# Nanobody replacements against an ETS domain-containing protein

The target was an ETS domain-containing protein from Bilateria.

Target sequence: MPNQGSGQIQLWQFLLELLADAASNAHCIAWEGGSGEFKLVDPDEVARKWGERKSKPNMNYDKLSRALRYYYDKNIMTKVHGKRYAYKFDFQGLAQACQNSMNGGSEISSAVQSLTPYQNSTLGL

Starting nanobody, numbered sequentially along the chain: QLQLVESGGGLVQAGGSMRLSCAASRNFILYIVGWHRQAPGKQRELVAKILVEIIGYADSVKGRFTISRDNTKNTVYLQMNSLKVEDTAVYYCAAYNLRSRKEYWGQGTQVTVSS

Backbone model:
């Protein structure tokens, strides 16, 4: 594990931090529409804040948007069709992302498991 | 690190209402916070969950239960209306830290719905 990659903040976590503090951030990112839907009100400002957080002064929206497209493929987010810069978090995809990013093990926490659909069990647990 | 204390459980008549509280020892807005319940002889099931403003409910409680939060008090609530005997269970508050990936559970509070 060169350079301790564990514990690095990921873009989806950062976006949730911004959304949690609307008093500071509503000018650039805000919840909008249904549960989990949000909009990049000012995408360039979100990219600037992300670059500041990661100490990457060359961060811009083009780079950020490519990372968001990766999240579509991983089901962390979906695009809200028909609305510009609008996205929706997916609880199942977030749970999987938390599990996949854990270092040092594959243990599944009870809280993360509770975010996935339960299946009916025939075992009588 | 994080301590969760449930309160508000007890005995209630069918059709009644009850509000559970889950108070955290510190800010937990970036946690996935869930209310779970376990009835006697049944598996524990998720009832409601909240992450910032993202909310989800089990089908069995939609329209009757409401999860909410008060960040000034570091507390998440479960308002339970139109209670049924089958809602009888121990209710647990759980929180999963998205950054540290640690999870925390309260000790549970009993809810008993009598006919």
């Amino acid at each position: 594990m060169p350079n301790q990659g564990s514990g690095q903040i990921q873009l989806w976590q950062f976006l949730l931090e911004l959304l949690a503090d609307a008093a500071s951030n509503a000018h650039c990112i805000a919840w909008e529409g249904g549960s989990g839907e949000f909009k990049l009100v000012d995408p360039d400002e979100v990219a600037r804040k992300w670059g500041e957080r990661k100490s990457k002064p060359n961060m811009n929206y083009d780079k950020l948007s490519r990372a968001l497209r990766y999240y579509y493929d991983k089901n962390i987010m979906t695009k809200v069709h028909g609305k510009r810069y609008a996205y929706k978090f997916d609880f199942q995809g977030l749970a999987q992302a938390c599990q996949n990013s854990m270092n040092g093990g594959s243990e599944i926490s009870s809280a993360v498991q509770s975010l996935t659909p339960y299946q009916n069990s025939t075992l009588g647990l | 690190q994080l301590q969760l204390v449930e309160s508000g459980g007890g005995l209630v008549q069918a059709g009644g209402s009850m509000r559970l509280s889950c108070a955290a020892s510190r800010n937990f807005i970036l946690y996935i916070v869930g209310w779970h319940r376990q009835a006697p002889g049944k598996q524990r099931e998720l009832v409601a969950k909240i992450l910032v403003e993202i909310i989800g409910y089990a089908d069995s409680v939609k329209g009757r239960f409401t999860i909410s939060r008060d960040n000034t008090k570091n507390t998440v609530y479960l308002q339970m209306n139109s209670l049924k005997v089958e809602d009888t269970a121990v209710y647990y508050c759980a929180a999963y830290n998205l950054r540290s990936r640690k999870e925390y559970w309260g000790q549970g509070t009993q809810v008993t719905v009598s006919s």

All structures and binding outcomes here were computed predictions, not measurements.

## CDR3 and the CDR2 contacts around target Trp31

The first mutant had serine in place of Arg101 and isoleucine in place of Glu103, both in the binder's CDR3. Arg101 had hydrogen-bonded to target Ser101 and touched target Met102, while Glu103 had bonded to the backbone of target Ser110. With both in place, the binder was predicted to roughly match the starting nanobody, which remained the working design. In a shifted pose, the serine met target Met102 and Ile108, the isoleucine target Ala111, and binder His36 target Leu115. The new packing may have offset the lost hydrogen bonds.

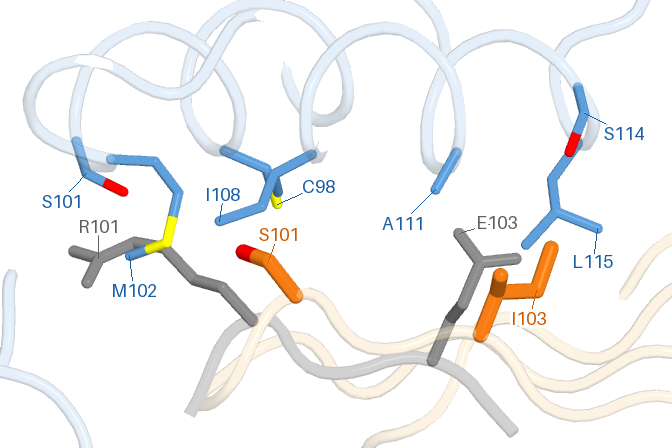
Serine and isoleucine in place of Arg101 and Glu103, old side chains gray and new orange, with target Ser101, Met102, Ile108 and Ala111 in blue. Dashes in these pictures mark polar contacts in a single prediction; the text goes by what most predictions agree on, which may be fewer bonds.

Next came methionine in place of Ile54 in CDR2 and threonine in place of Tyr96 in CDR3. Ile54 had rested against target Trp31, Gly36, Phe89 and Phe91, and Tyr96 against target Cys98, Met102, Ser109, Ala111 and Val112. Once these were introduced, the predicted interaction weakened greatly. No reliable pose emerged. Threonine may have been too short to cover the tyrosine's surface, though this mutant could not separate the replacements.

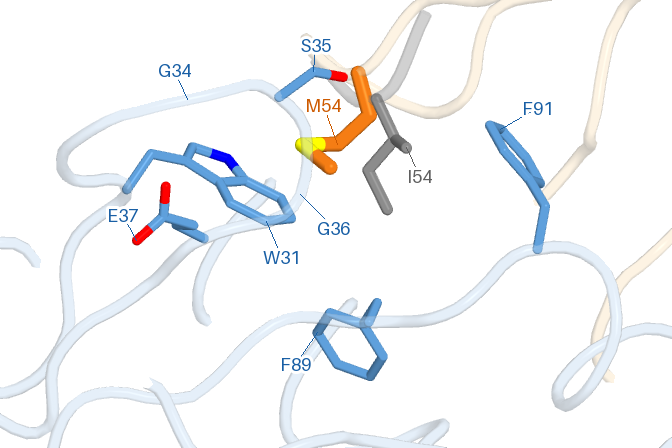
Methionine in place of Ile54, laid onto the earlier pose near target Trp31, Phe89 and Phe91.

Histidine in place of Glu53 was paired with arginine in place of Glu103. The glutamates had contacted target Trp31 and the target Ser110 backbone, respectively. Versus the working design, this mutant was predicted to be much the weaker binder. Its placement was uncertain, so contacts offered no explanation, although the shift toward positive charge may have mattered.

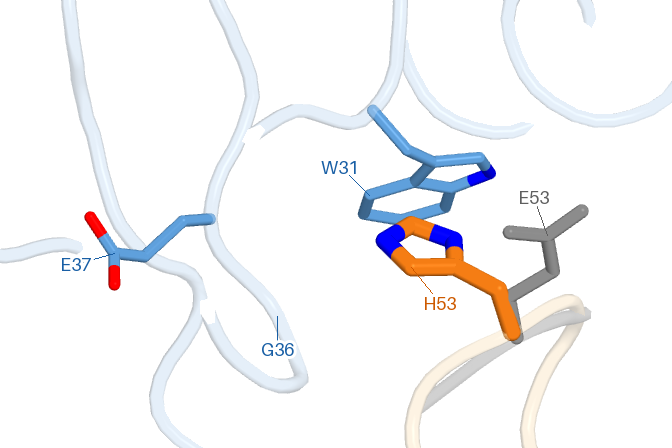
Histidine in place of Glu53, laid onto the earlier pose near target Trp31 and Glu37.

Methionine in place of Ile54 was then combined with leucine in place of Glu103, altering the residues that met the target's aromatic patch and its Ser110 backbone. Next to the working design, this mutant was predicted to bind better, and it became the working design. The pose shifted: Met54 kept the isoleucine's partners, Leu103 had no stable partner, and binder Ile32 gained target Phe91 and Ala95. Hydrogen bonds from binder Ile55 to target Ser35 and from binder Arg101 to the target Ser101 backbone disappeared. Flexible methionine seemed compatible with the aromatic patch, which cast suspicion on Thr96 for the earlier loss.

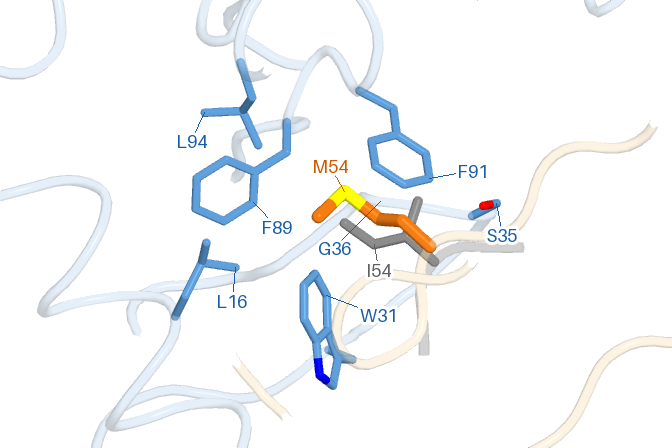
Methionine in place of Ile54, among target Trp31, Gly36, Phe89 and Phe91.

## The surfaces around target Phe91 and Cys98

The next mutant put aspartate in place of Leu51 and proline in place of Tyr57, both in CDR2. Leu51 had touched target Leu16 and Phe91, whereas Tyr57 had no lasting contact. Where these replacements were made, predicted affinity fell steeply. The binder found no dependable position. Burying a charge against nonpolar residues was probably costly, and proline could also have distorted the backbone.

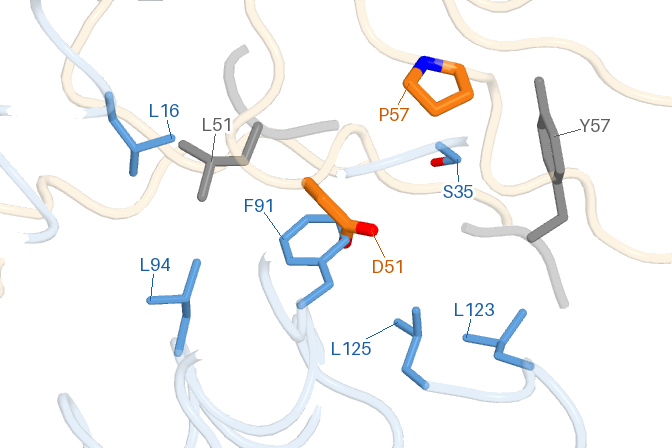
Aspartate and proline in place of Leu51 and Tyr57, laid onto the earlier pose near target Leu16 and Phe91.

Glutamate in place of Gly56 came with histidine in place of Tyr96. The glycine had grazed target Phe91, and the tyrosine had leaned on target Cys98. With this pair in place, the binder was predicted to outbind the working design, and both replacements were carried forward. In a shifted pose, Glu56 lay against target Phe91 and hydrogen-bonded to target Gln92, while His96 only brushed target Cys98 and Gln99. Adding a side chain at position 56 plausibly helped, but its effect was not isolated.

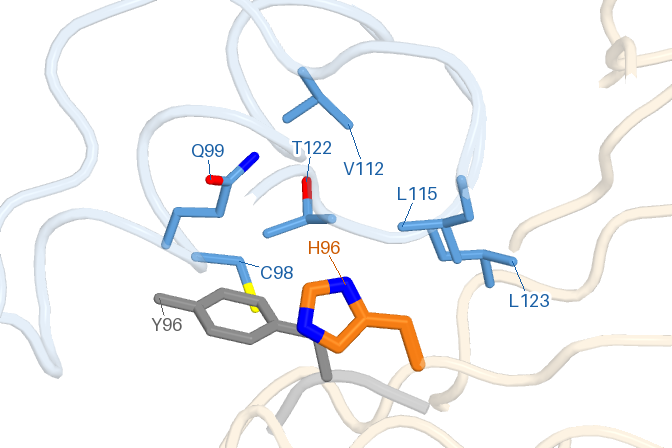
Histidine in place of Tyr96, near target Cys98 and Gln99.

Leucine in place of Val52 and arginine in place of His96 followed. Val52 had touched target Ala20 and Trp31, and His96 had just reached target Cys98 and Gln99. Once both were introduced, the predicted interaction strengthened, giving a new working design. The pose moved again: Leu52 added target Leu16, Arg96 lay along target Cys98, Gln99 and Leu125, and binder Ala94 also met that leucine. Binder Met54 lost target Trp31 and Leu94, and binder Arg101 lost a hydrogen bond to the target Cys98 backbone. The longer reach of the two new side chains may have outweighed those losses.

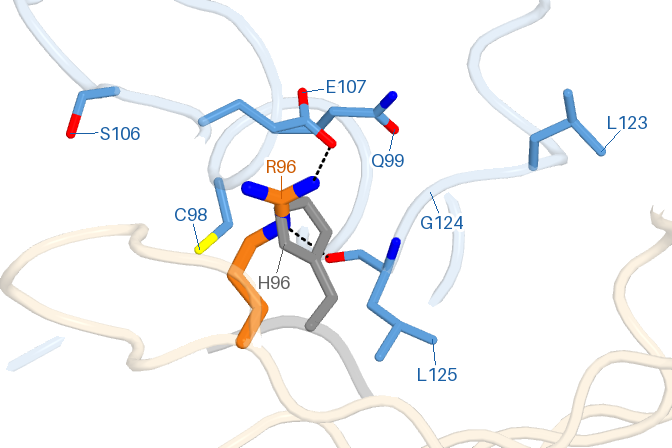
Arginine in place of His96, near target Cys98, Gln99 and Leu125.

Arginine in place of Leu52 was tried with methionine in place of Ser100. Leu52 had nestled among target Leu16, Ala20 and Trp31, while Ser100 had skimmed target Gly5 and Ser6. Versus the working design, the mutant was expected to be a far weaker binder. It could not be placed reliably, perhaps because arginine brought a charge into a nonpolar site.

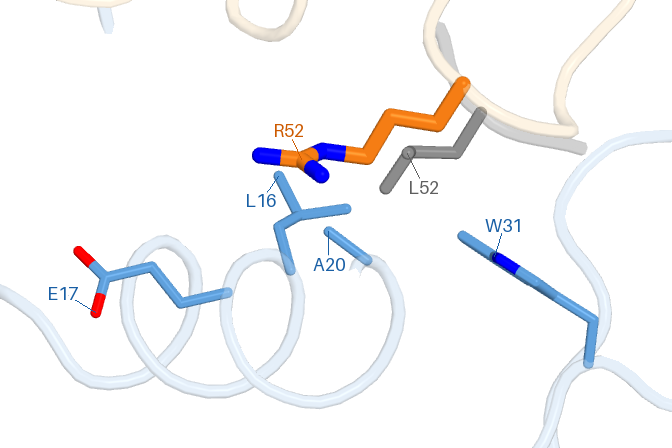
Arginine in place of Leu52, near target Leu16, Ala20 and Trp31.

In CDR3, valine in place of Ala95 accompanied lysine in place of Arg96. The alanine had lightly touched target Leu125, and the arginine had spanned target Cys98, Gln99 and Leu125. Next to the working design, this mutant was predicted to bind much worse. In the shifted pose, Lys96 kept only target Cys98 and Val95 had no stable partner. Binder Glu56 lost target Phe91, although binder Arg101 gained target Ser101. Lysine preserved the charge, so arginine's broad, flat end may have mattered, or valine may have displaced the loop.

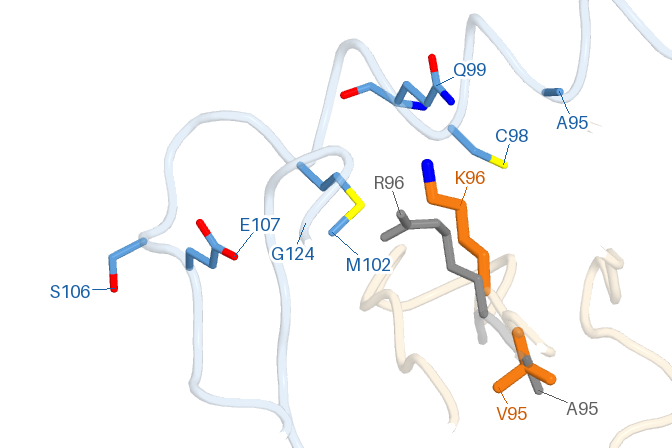
Valine and lysine in place of Ala95 and Arg96, near target Cys98 and Gln99.

## The CDR3 tip and the residues facing target Phe91

Another mutant carried phenylalanine in place of Leu51 and leucine in place of Arg99. Leu51 had touched target Phe91. Arg99 had contacted target Gly5, Ile9 and Gln13, hydrogen-bonded to the target Gly7 backbone and formed a salt bridge with target Glu17, despite lying near target Arg53. Where these replacements were made, computed affinity dropped sharply. No trustworthy complex resulted. Leucine could supply neither of arginine's polar interactions, a likely cost, and phenylalanine may have added crowding.

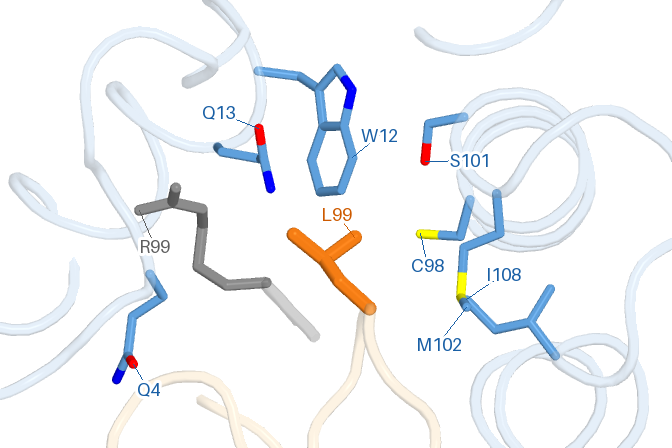
Leucine in place of Arg99, with target Gln4, Trp12 and Gln13.

Threonine in place of Ser100 was combined with glycine in place of Arg101. The serine had grazed target Gly5 and Ser6, and the arginine had rested on target Cys98. With these in place, the modelled binder appeared to match the working design, which was kept unchanged. Thr100 brushed target Ser101 and Met102, and Gly101 brushed target Cys98 and Met102. Binder Met54 regained target Leu94, while binder Ala94 lost target Leu125. Neither original side chain seemed essential.

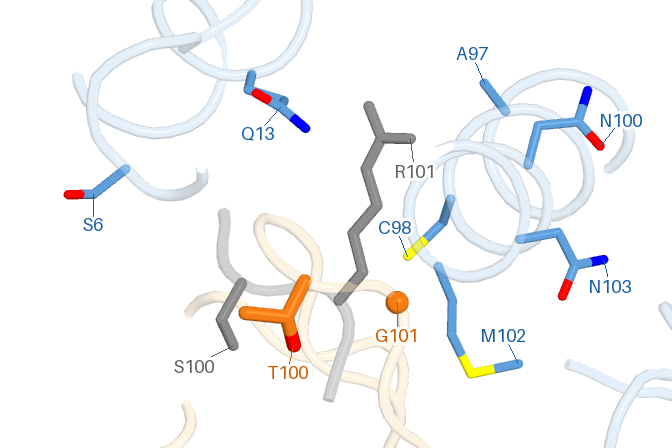
Threonine and glycine in place of Ser100 and Arg101, with target Ser6, Cys98 and Met102.

Glycine in place of Arg101 was next paired with asparagine in place of Glu56. The old residues had touched target Cys98 and Phe91, respectively. Once the pair was introduced, the computed interaction weakened severely, leaving the pose unresolved. Because Gly101 had just been tolerated, asparagine was the likelier cause, perhaps through its shorter reach or missing charge.

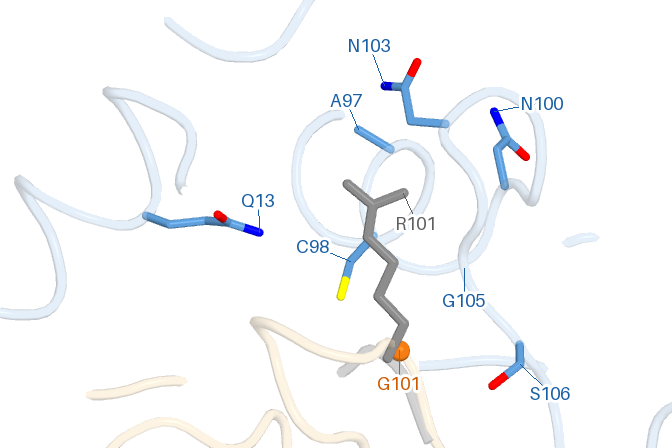
Glycine in place of Arg101, laid onto the earlier pose near target Ala97 and Cys98.

Methionine in place of Leu51 came with tyrosine in place of binder Ala95. The leucine had lain against target Phe91, and the alanine had just reached target Leu125. Versus the working design, this mutant was predicted to be by far the weaker binder. No convincing pose was found. Tyrosine was the larger change and may not have fitted at the base of CDR3, but methionine could not be cleared.

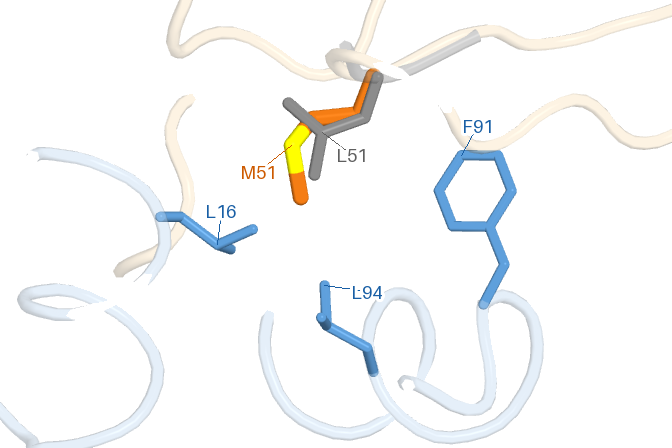
Methionine in place of Leu51, laid onto the earlier pose near target Leu16, Phe91 and Leu94.

## CDR1 and the neighboring nonpolar contacts

Proline in place of Ile32 was tried with aspartate in place of Glu56. Ile32, in CDR1, had contacted target Phe91, Ala95, Cys98 and Leu125, and Glu56 had shared that phenylalanine. Next to the working design, the mutant was predicted to bind far worse. Its position on the target was undetermined. Proline could have disrupted both backbone and packing, while aspartate, like asparagine before it, shortened position 56.

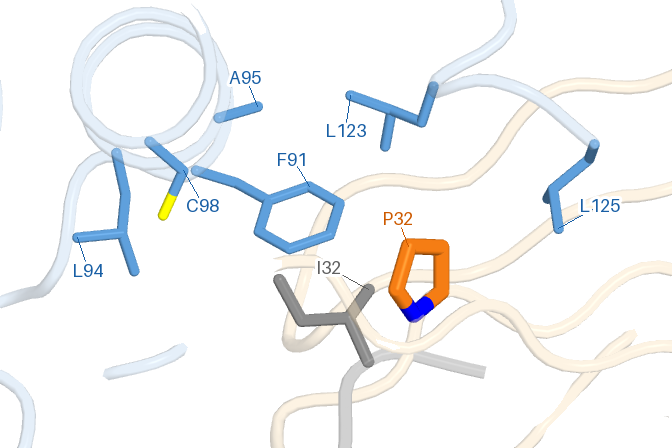
Proline in place of Ile32, with target Phe91, Ala95, Cys98 and Leu125.

Methionine in place of Val33 accompanied threonine in place of Ser100. Both old residues had made only glancing contacts, the valine with target Leu125 and the serine with target Gly5 and Ser6. Where these replacements were made, predicted affinity declined. Met33 still only grazed target Leu125, and Thr100 brushed target Met102. Binder Arg101 gained target Ser101, but binder Arg99 lost its packing against target Gln13. Since Thr100 had been tolerated in another pairing, methionine's bulk was the likelier problem.

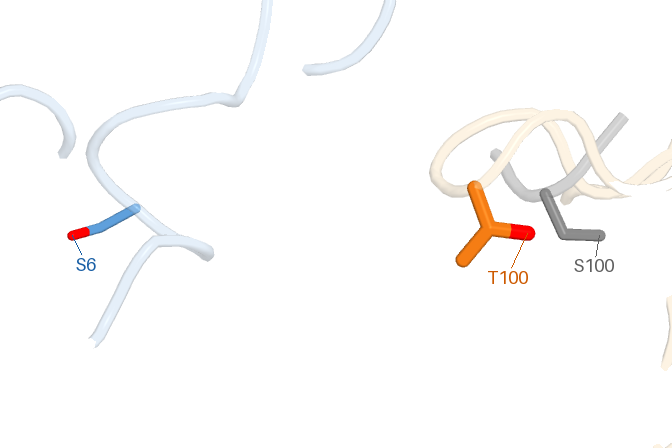
Threonine in place of Ser100, with target Ser6.

Methionine in place of Val33 was also combined with isoleucine in place of Met54. Val33 had skimmed target Leu125, and Met54 had touched target Gly36, Phe89 and Phe91. With both in place, the binder was predicted to underperform the working design by a wide margin. It had no well-defined pose. The loss exceeded the preceding mutant's, suggesting that branched isoleucine, although accommodated in the starting nanobody, suited this setting less well than methionine.

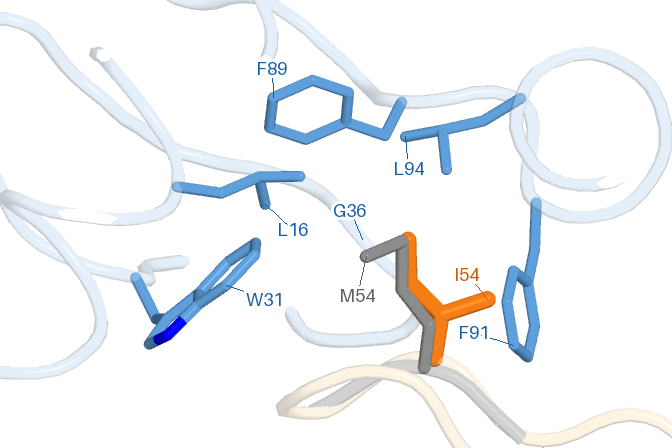
Isoleucine in place of Met54, laid onto the earlier pose near target Gly36, Phe89 and Phe91.

Phenylalanine in place of Leu52 was paired with isoleucine in place of binder Ala95. The leucine had sat among target Leu16, Ala20 and Trp31, and the alanine at the edge of target Leu125. Once these were introduced, the modelled interaction weakened greatly, with no credible placement. Both side chains stayed nonpolar but grew, so crowding at either site was plausible.

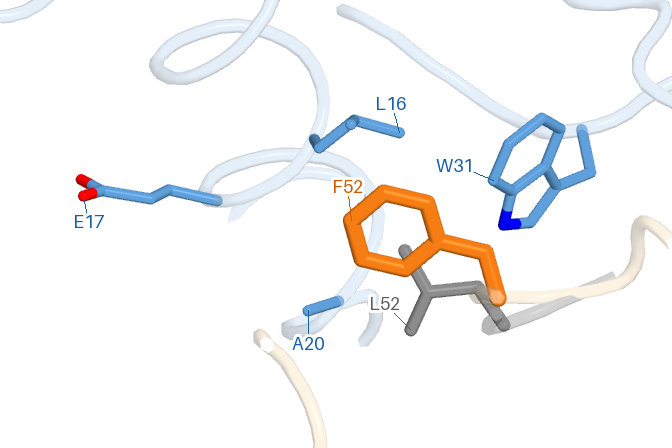
Phenylalanine in place of Leu52, laid onto the earlier pose near target Leu16, Ala20 and Trp31.

Glutamine in place of Val33 came with glycine in place of Met54. The valine had brushed target Leu125, while the methionine had covered target Gly36, Phe89 and Phe91. Versus the working design, this mutant was computed to be a much weaker binder. The complex remained ill-defined. Glycine left no side chain to fill the aromatic patch, a probable cost, though polar glutamine may have contributed.

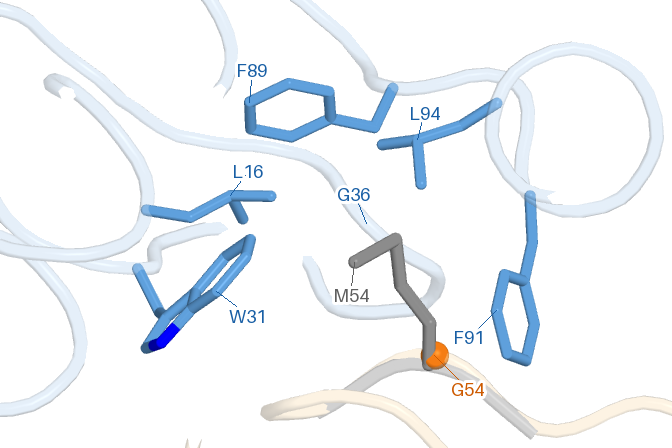
Glycine in place of Met54, laid onto the earlier pose near target Gly36, Phe89 and Phe91.

Tyrosine in place of Leu51 was combined with isoleucine in place of Leu98. Leu51 had touched target Phe91. Leu98 had lain against target Trp12 and Leu16, with a backbone hydrogen bond to target Gln13. Next to the working design, the mutant was expected to bind far worse. No pose could be trusted. Tyrosine may have been too bulky, or isoleucine's branching near the backbone may have disturbed CDR3.

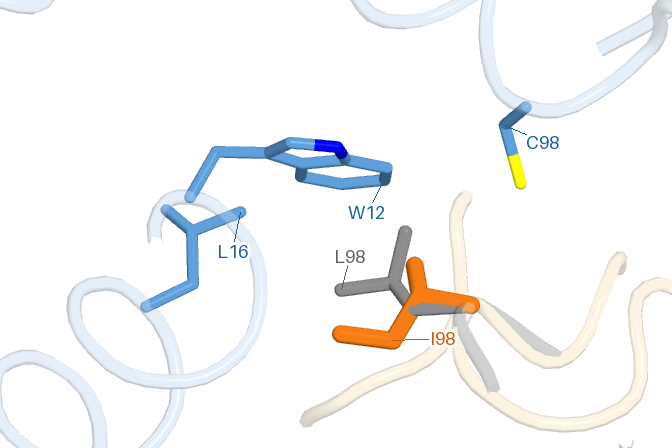
Isoleucine in place of Leu98, laid onto the earlier pose near target Trp12, Leu16 and Cys98.

## The whole interface

The best design overall carried leucine in place of Val52, methionine in place of Ile54, glutamate in place of Gly56, arginine in place of Tyr96 and leucine in place of Glu103. It was predicted to bind far better than the starting nanobody, with a confidently modelled interface.

Final sequence: QLQLVESGGGLVQAGGSMRLSCAASRNFILYIVGWHRQAPGKQRELVAKILLEMIEYADSVKGRFTISRDNTKNTVYLQMNSLKVEDTAVYYCAARNLRSRKLYWGQGTQVTVSS

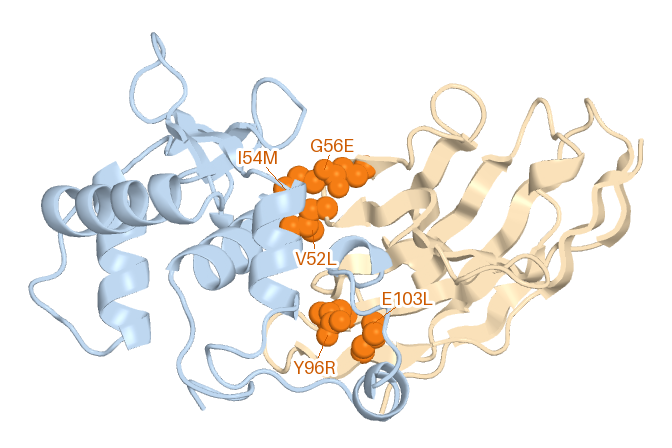
The final complex, with the target pale blue, the binder pale orange and side chains differing from the start as orange spheres.

The predictions favored a closely fitted nonpolar face: binder Ile32, Leu51 and Met54 around target Phe91, binder Leu30 and Leu52 against target Leu16 and Ala20, and binder Leu98 against target Trp12 and Leu16. They also favored long charged side chains that could pack, with binder Glu56 on target Phe91, binder Arg96 across target Cys98, Gln99 and Leu125, and binder Arg99 salt-bridged to target Glu17. Binder positions 100, 101 and 103 tolerated some variation.

Because replacements came in pairs, single-residue preferences remained inferences. On the binder, the predictions argued against charged or aromatic residues at 51 and 52, proline at 32, glycine at 54, aspartate or asparagine at 56, and threonine or lysine at 96. They likewise disfavored enlarging the binder's Val33 or Ala95, or giving up its Arg99.